Binding a helical protein poses a chemical problem: the binder must cover nonpolar side chains closely enough to exclude water, while leaving nearby polar and charged groups either solvated or paired. The target here is the small subunit of exodeoxyribonuclease 7 from Candidatus Curtissbacteria, and the binder is an 80-residue helical miniprotein.

Target sequence: MAKDFNFTKALSRLEEIVQKLEKQDLDLEESVNLLAEGLTLHKKCQDQLKHAQSKIDKLLSVKGGELK

Starting binder: MSEEEELEEKQKKLNELLLRIIKIVFRKIAKEGGKNSKDFWRSVLKFVIEAFIKISLEEGKDLEEILKEIEALLKEFKEQ

Backbone model:
Amino acid sequence: MAKDFNFTKALSRLEEIVQKLEKQDLDLEESVNLLAEGLTLHKKCQDQLKHAQSKIDKLLSVKGGELK
Amino acid sequence: MSEEEELEEKQKKLNELLLRIIKIVFRKIAKEGGKNSKDFWRSVLKFVIEAFIKISLEEGKDLEEILKEIEALLKEFKEQ
């Protein structure tokens, strides 16, 4: 189960990555590695938001059928 | 705040953070290009451009807007 994925921690990590890139004098290889990590975190977060939206859409479809 | 508004704000925040990361890395490529091999440079640049296009489309930017931003970033790269 993907229940252990922590959306809040992932968002905080993305903010940390931005701050490191803005303030630290990282070499290019480390900077690209942080970007790759950011893409992975973004993908996981986006997938969770899409699943939440899909659940809401299904619930609204059932309730919308009753109202209309 | 409704749950739908909260989801939309979270998506916008995620995209904004990632685009900032992409732009910072792009600028580092422009400043540090002389330190790495040409093949490494081209591979990294291609990767960054592809990521920029993907996220920009997800934000709803049209193709002309994306191309203008890429052009501006590439001008910084050429000016060394």

All structures and binding outcomes here are computed predictions, not measurements. Each mutant is built on the running best, initially the starting binder, and every substitution is in the binder.

The first mutant changes Lys13 to Arg, Leu18 to Met and Glu58 to Met. Lys13 meets target Leu11 and Glu15, Leu18 covers target Gly38, Leu39 and His42, and Glu58 hydrogen-bonds to target Gln46. What this mutant does to predicted binding is improve it, so all three carry forward. Arg13 and Met18 keep the old partners, while Met58 lies against target His42 and Gln46. Added nonpolar coverage may help, though the substitutions cannot be credited separately.

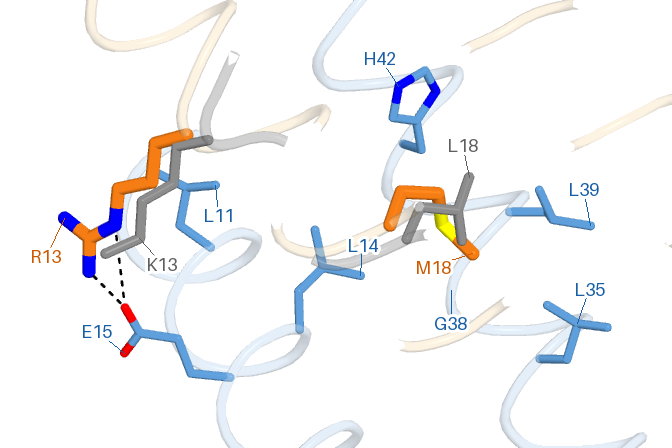
Leu18 to Met and Lys13 to Arg near target Leu11, Glu15, Leu39 and His42, with old side chains gray, new ones orange and target residues blue. The close-ups each come from a single predicted structure, whose polar contacts are dashed; only those that persist from model to model count as bonds in the text.

Next come Leu14 to Ser and Ile21 to Leu. Leu14 rests on target Leu11, His42 and Cys45, and Ile21 on target Ile17, Val18, Leu21 and Leu35. As modeled, the pair appears to impair binding severely. Leu21 of the binder keeps those partners, but Ser14 only grazes the target, plausibly leaving nonpolar surface uncovered.

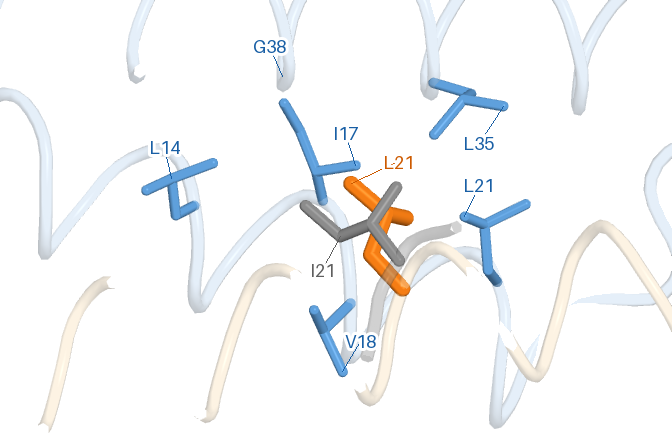
Ile21 to Leu among target Ile17, Val18, Leu21 and Leu35.

Consider Arg20 to Lys with Gly33 to Glu. Arg20 touches target Val18 and forms a salt bridge with target Glu22, while Gly33 brushes target Leu28. This mutant likely ranks alongside the running best, which stays. Lys20 loses the bridge and Glu33 finds no lasting partner, suggesting that the bridge is dispensable.

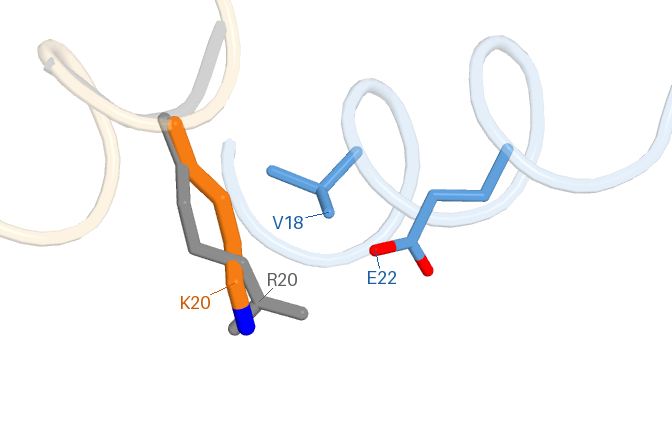
Arg20 to Lys beside target Val18 and Glu22.

In the second helix, take Phe40 to Arg and Val44 to Leu. Phe40 has no stable target partner, and Val44 scarcely reaches target Val32. With these substitutions, predicted binding improves, and both are kept. Leu44 now rests on target Val32, probably through its longer reach. Arg40 makes no persistent contact here, but may suit solvent better.

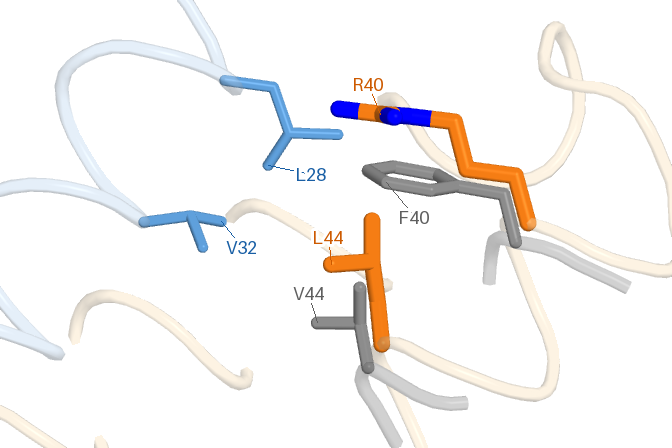
Val44 to Leu and Phe40 to Arg, with target Leu28 and Val32.

Another mutant combines Ile22 to Lys and Ala51 to Leu. Ile22 grazes target Leu35, and Ala51 sits against target Leu39. The predicted effect is a large reduction in binding. Leu51 adds target Ala36, but binder Phe47 leaves target Leu35 and Leu39, and binder Asn15 loses its hydrogen bond to target His42. Extra bulk, or charge beside leucines, may shift the fit.

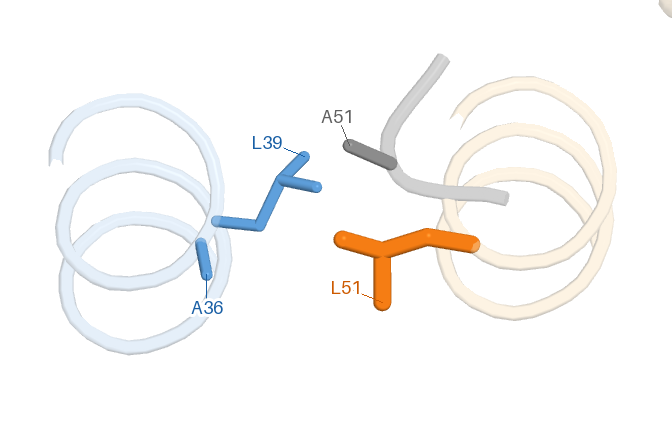
Ala51 to Leu near target Ala36 and Leu39, with the old binder overlaid on the new pose.

Now pair Leu17 to Ile with Arg20 to Lys. Leu17 contacts target Leu14 and Glu15, and Arg20 target Val18 and Glu22. Modeled binding appears unaffected, and neither is kept. Ile17 adds target Leu11 and Lys20 retains the salt bridge, so both seem conservative.

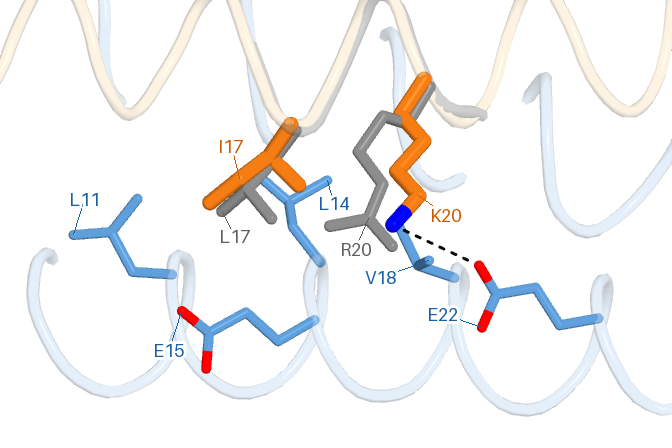
Leu17 to Ile and Arg20 to Lys along target Leu11, Leu14, Glu15, Val18 and Glu22.

Met18 to Tyr and Ile21 to Met alter the middle of the first helix. Met18 covers target Gly38, Leu39 and His42, and Ile21 the cluster around target Val18 and Leu35. This mutant likely ranks far below the running best. No reliable bound arrangement emerges, so contacts cannot explain the result.

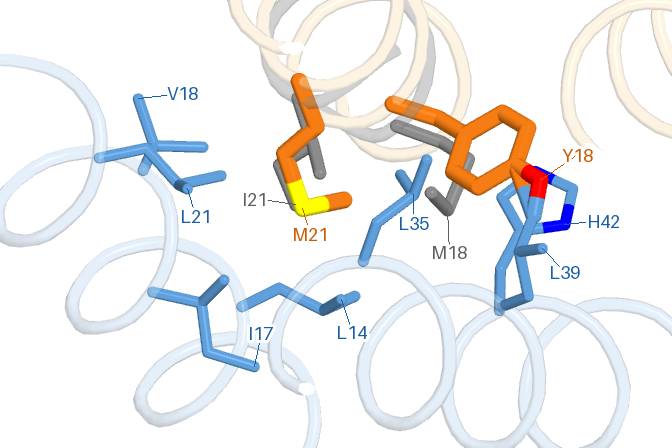
Ile21 to Met and Met18 to Tyr, with target Val18, Leu21, Leu35, Leu39 and His42.

Take Asn36 to Ile and Ile49 to Ser. Asn36, in a loop, skims target Leu28, while Ile49 has no regular target partner. With this pair, computed binding improves, and both carry forward. Ile36 and binder Ile29 now settle against target Leu28, plausibly shielding it from water, although Ser49 may also contribute.

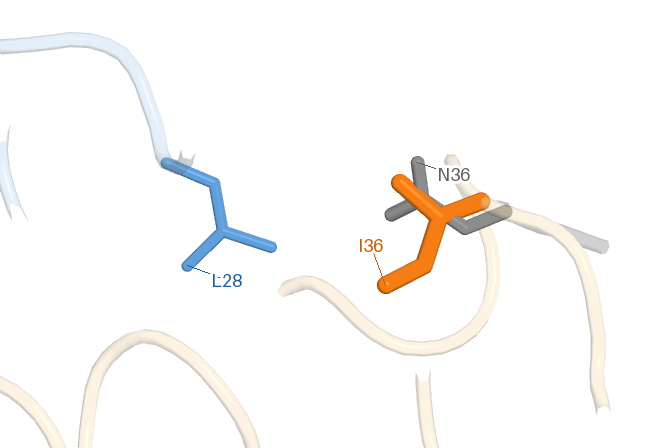
Asn36 to Ile beside target Leu28.

Arg20 to Lys returns with Ile21 to Tyr. Both old residues touch target Val18, and Ile21 also meets target Ile17, Leu21 and Leu35. What this does to predicted binding is reduce it sharply. Lys20 pairs with target Glu22 and Tyr21 extends to target Gly38, but binder Val25 loses target Ser31 and Val32. Since Lys20 seems tolerated elsewhere, a poorly fitting tyrosine is the likelier cause.

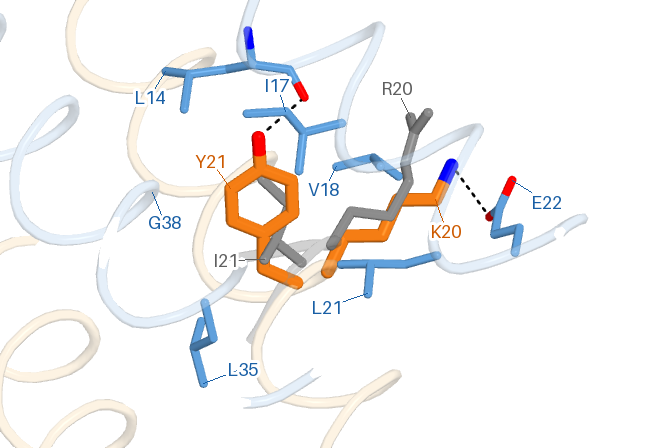
Ile21 to Tyr and Arg20 to Lys near target Val18, Glu22, Leu35 and Gly38.

Next are Gln11 to Trp and Ile55 to Tyr, whose old side chains meet target Leu49 and His42 respectively. The modeled pair appears to impair binding. Trp11 adds target His42 and Gln46, while Tyr55 reaches target Leu39 and hydrogen-bonds to target His42. Yet binder Leu7, Leu14 and Leu17 lose contacts, so the rings may gain ground at their neighbors' expense.

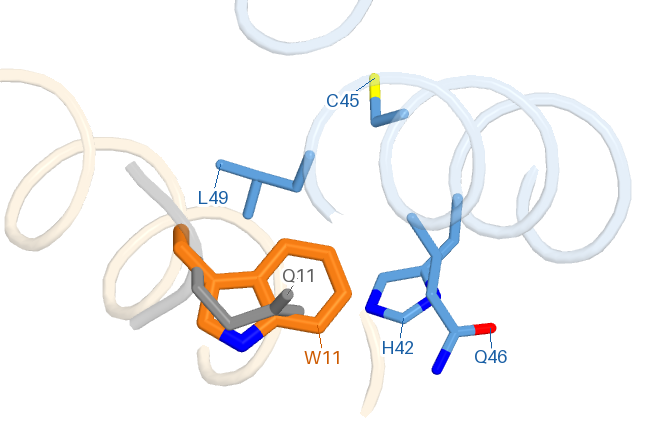
Gln11 to Trp among target His42, Cys45, Gln46 and Leu49.

Consider Lys10 to Ile, Asn15 to Thr and Phe47 to Val. Lys10 touches target Phe7, Asn15 hydrogen-bonds to target His42, and Phe47 covers target Leu35 and Leu39. This mutant likely ranks below the running best. Ile10 keeps its partner, but Thr15 loses the hydrogen bond and Val47 falls out of contact, perhaps because both are too short.

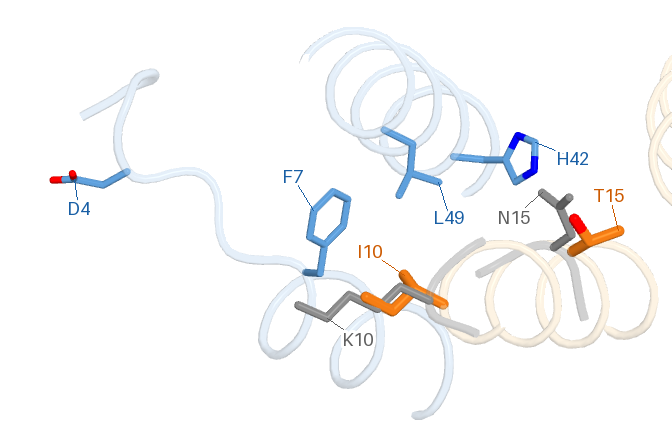
Lys10 to Ile and Asn15 to Thr, with target Phe7, His42 and Leu49.

Gln11 to Asp and Leu44 to Ala replace residues resting on target Leu49 and Val32 respectively. With these, predicted binding weakens. Asp11 keeps its partner, but Ala44 does not. Binder Ile36 also leaves target Leu28, and binder Arg40 loses a salt bridge to target Glu29. Reach at position 44 again seems useful, though the new charge could matter too.

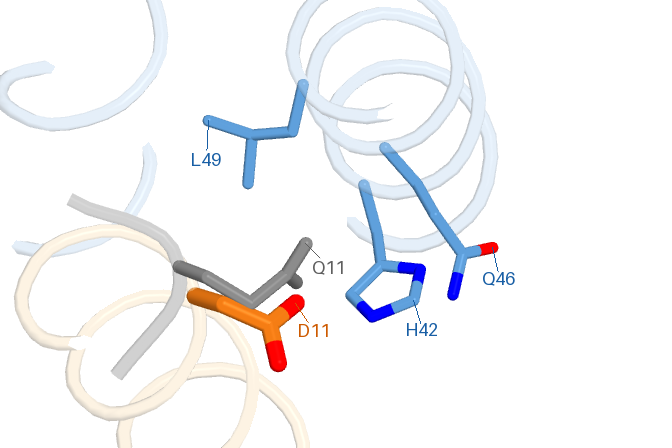
Gln11 to Asp near target His42, Gln46 and Leu49.

Met1 to Asn and Trp41 to Tyr change residues with no persistent target contact in the running best. Their predicted effect is to improve binding, and both are kept. Neither new residue engages the target consistently, so the contacts leave this gain unexplained.

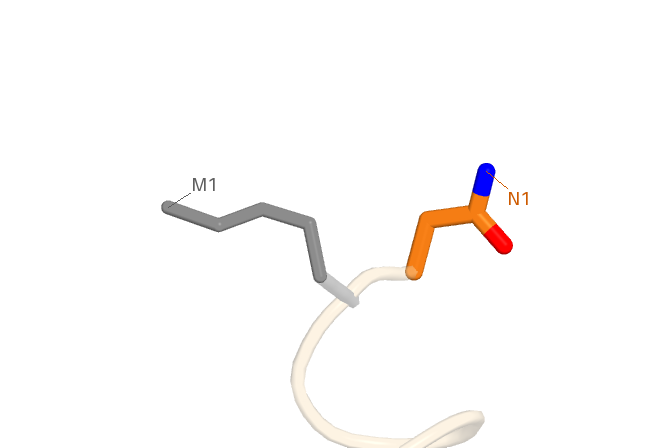
Met1 to Asn, with the old binder overlaid on the new pose and no target residue near enough to draw.

Now take Ile21 to Lys and Glu32 to Gln. Ile21 sits among target Ile17, Val18, Leu21 and Leu35, and Glu32 brushes target Leu28. As modeled, binding appears greatly impaired. Gln32 settles onto target Leu28, while Lys21 hydrogen-bonds to the backbone of target Leu14 and loses target Leu35. Burying charge is costly, but the uncharged replacements suggest that isoleucine's shape matters too.

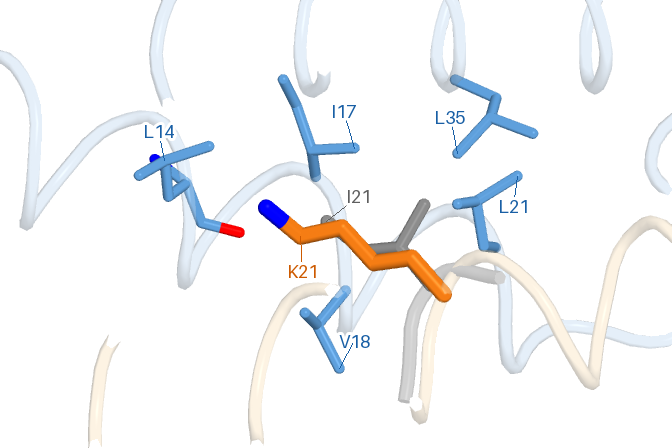
Ile21 to Lys among target Leu14, Ile17, Val18, Leu21 and Leu35.

Arg20 to Lys is next paired with Ile24 to Leu. Arg20 meets target Val18 and Glu22, and Ile24 target Leu21 and Glu22. The mutant likely ranks level with the running best and is set aside. Leu24 keeps the same partners, and Lys20 gives up the salt bridge, again apparently at little cost.

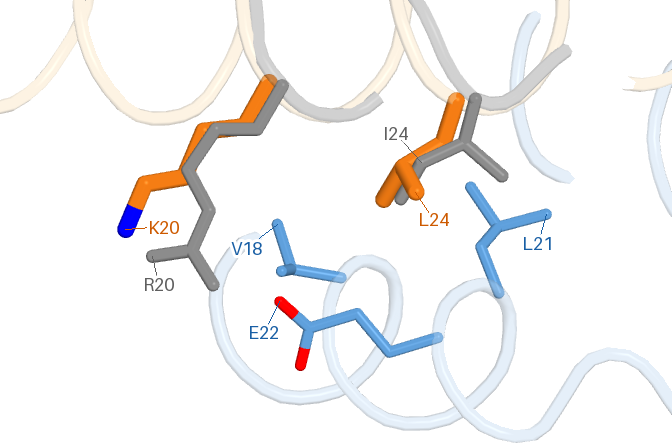
Ile24 to Leu and Arg20 to Lys beside target Val18, Leu21 and Glu22.

Consider Ser2 to Leu with Leu17 to Ile. Ser2 has no lasting target partner, while Leu17 lies on target Leu14 and Glu15. Predicted binding holds steady, and neither is kept. Leu2 remains unengaged, and Ile17 gains target Leu11 as binder Leu14 loses it, perhaps an even exchange.

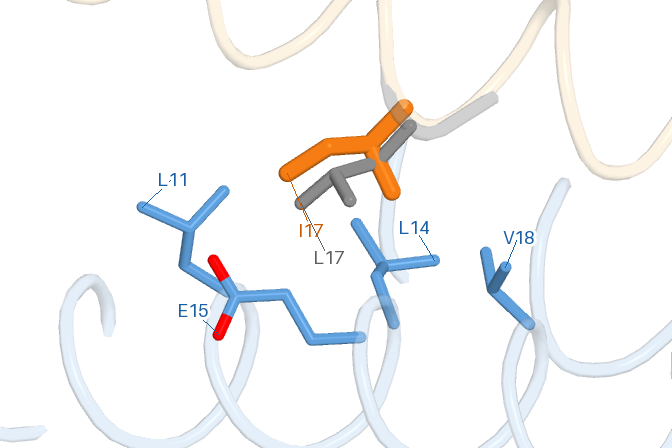
Leu17 to Ile near target Leu11, Leu14, Glu15 and Val18.

Take Lys10 to Leu and Val25 to Ala. Lys10 meets target Phe7 and Leu49, and Val25 spans target Leu21, Ser31, Val32 and Leu35. What this mutant does to predicted binding is reduce it. Leu10 keeps its partners, but Ala25 retains only target Leu35, probably leaving a gap.

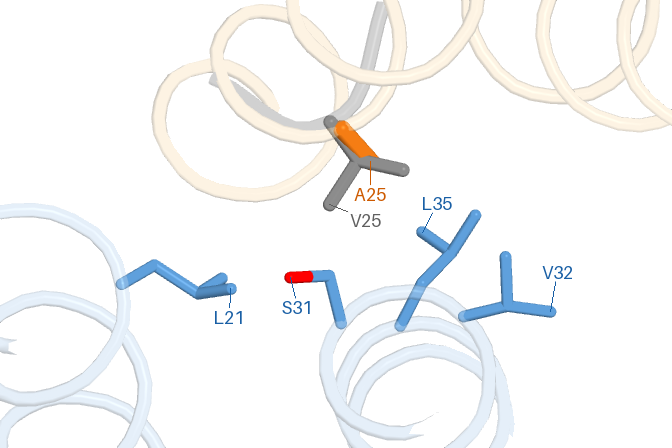
Val25 to Ala among target Leu21, Ser31, Val32 and Leu35.

The overall best design carries Met1 to Asn, Lys13 to Arg, Leu18 to Met, Asn36 to Ile, Phe40 to Arg, Trp41 to Tyr, Val44 to Leu, Ile49 to Ser and Glu58 to Met. Its interface is confidently modeled, and it is predicted to bind far better than the starting binder.

Final binder: NSEEEELEEKQKRLNELMLRIIKIVFRKIAKEGGKISKDRYRSLLKFVSEAFIKISLMEGKDLEEILKEIEALLKEFKEQ

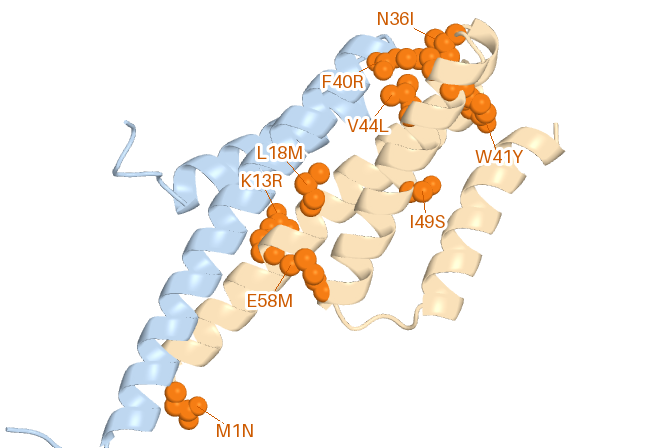
The final complex, with the target pale blue, the binder pale orange and substituted side chains as orange spheres.

For this target, the predictions favor a closely fitted nonpolar face, although each position's role is inferred from combined substitutions. On the binder's first helix, that means β-branched Ile21 against target Ile17, Val18, Leu21 and Leu35, supported by binder Leu14, Met18 and Val25. Beyond that helix, they favor hydrophobic side chains with enough reach: Ile36 for target Leu28, Leu44 for target Val32, Phe47 for target Leu35 and Leu39, and Met58 for target His42. The binder's neutral amides Gln11 and Asn15 suit target Gln46 and His42, while binder positions 17, 20 and 24 tolerate conservative substitutions. The predictions argue against replacing Ile21, shrinking binder positions 14, 25, 44 or 47, adding bulk at 11, 18, 51 or 55, and placing charge against the target's nonpolar center.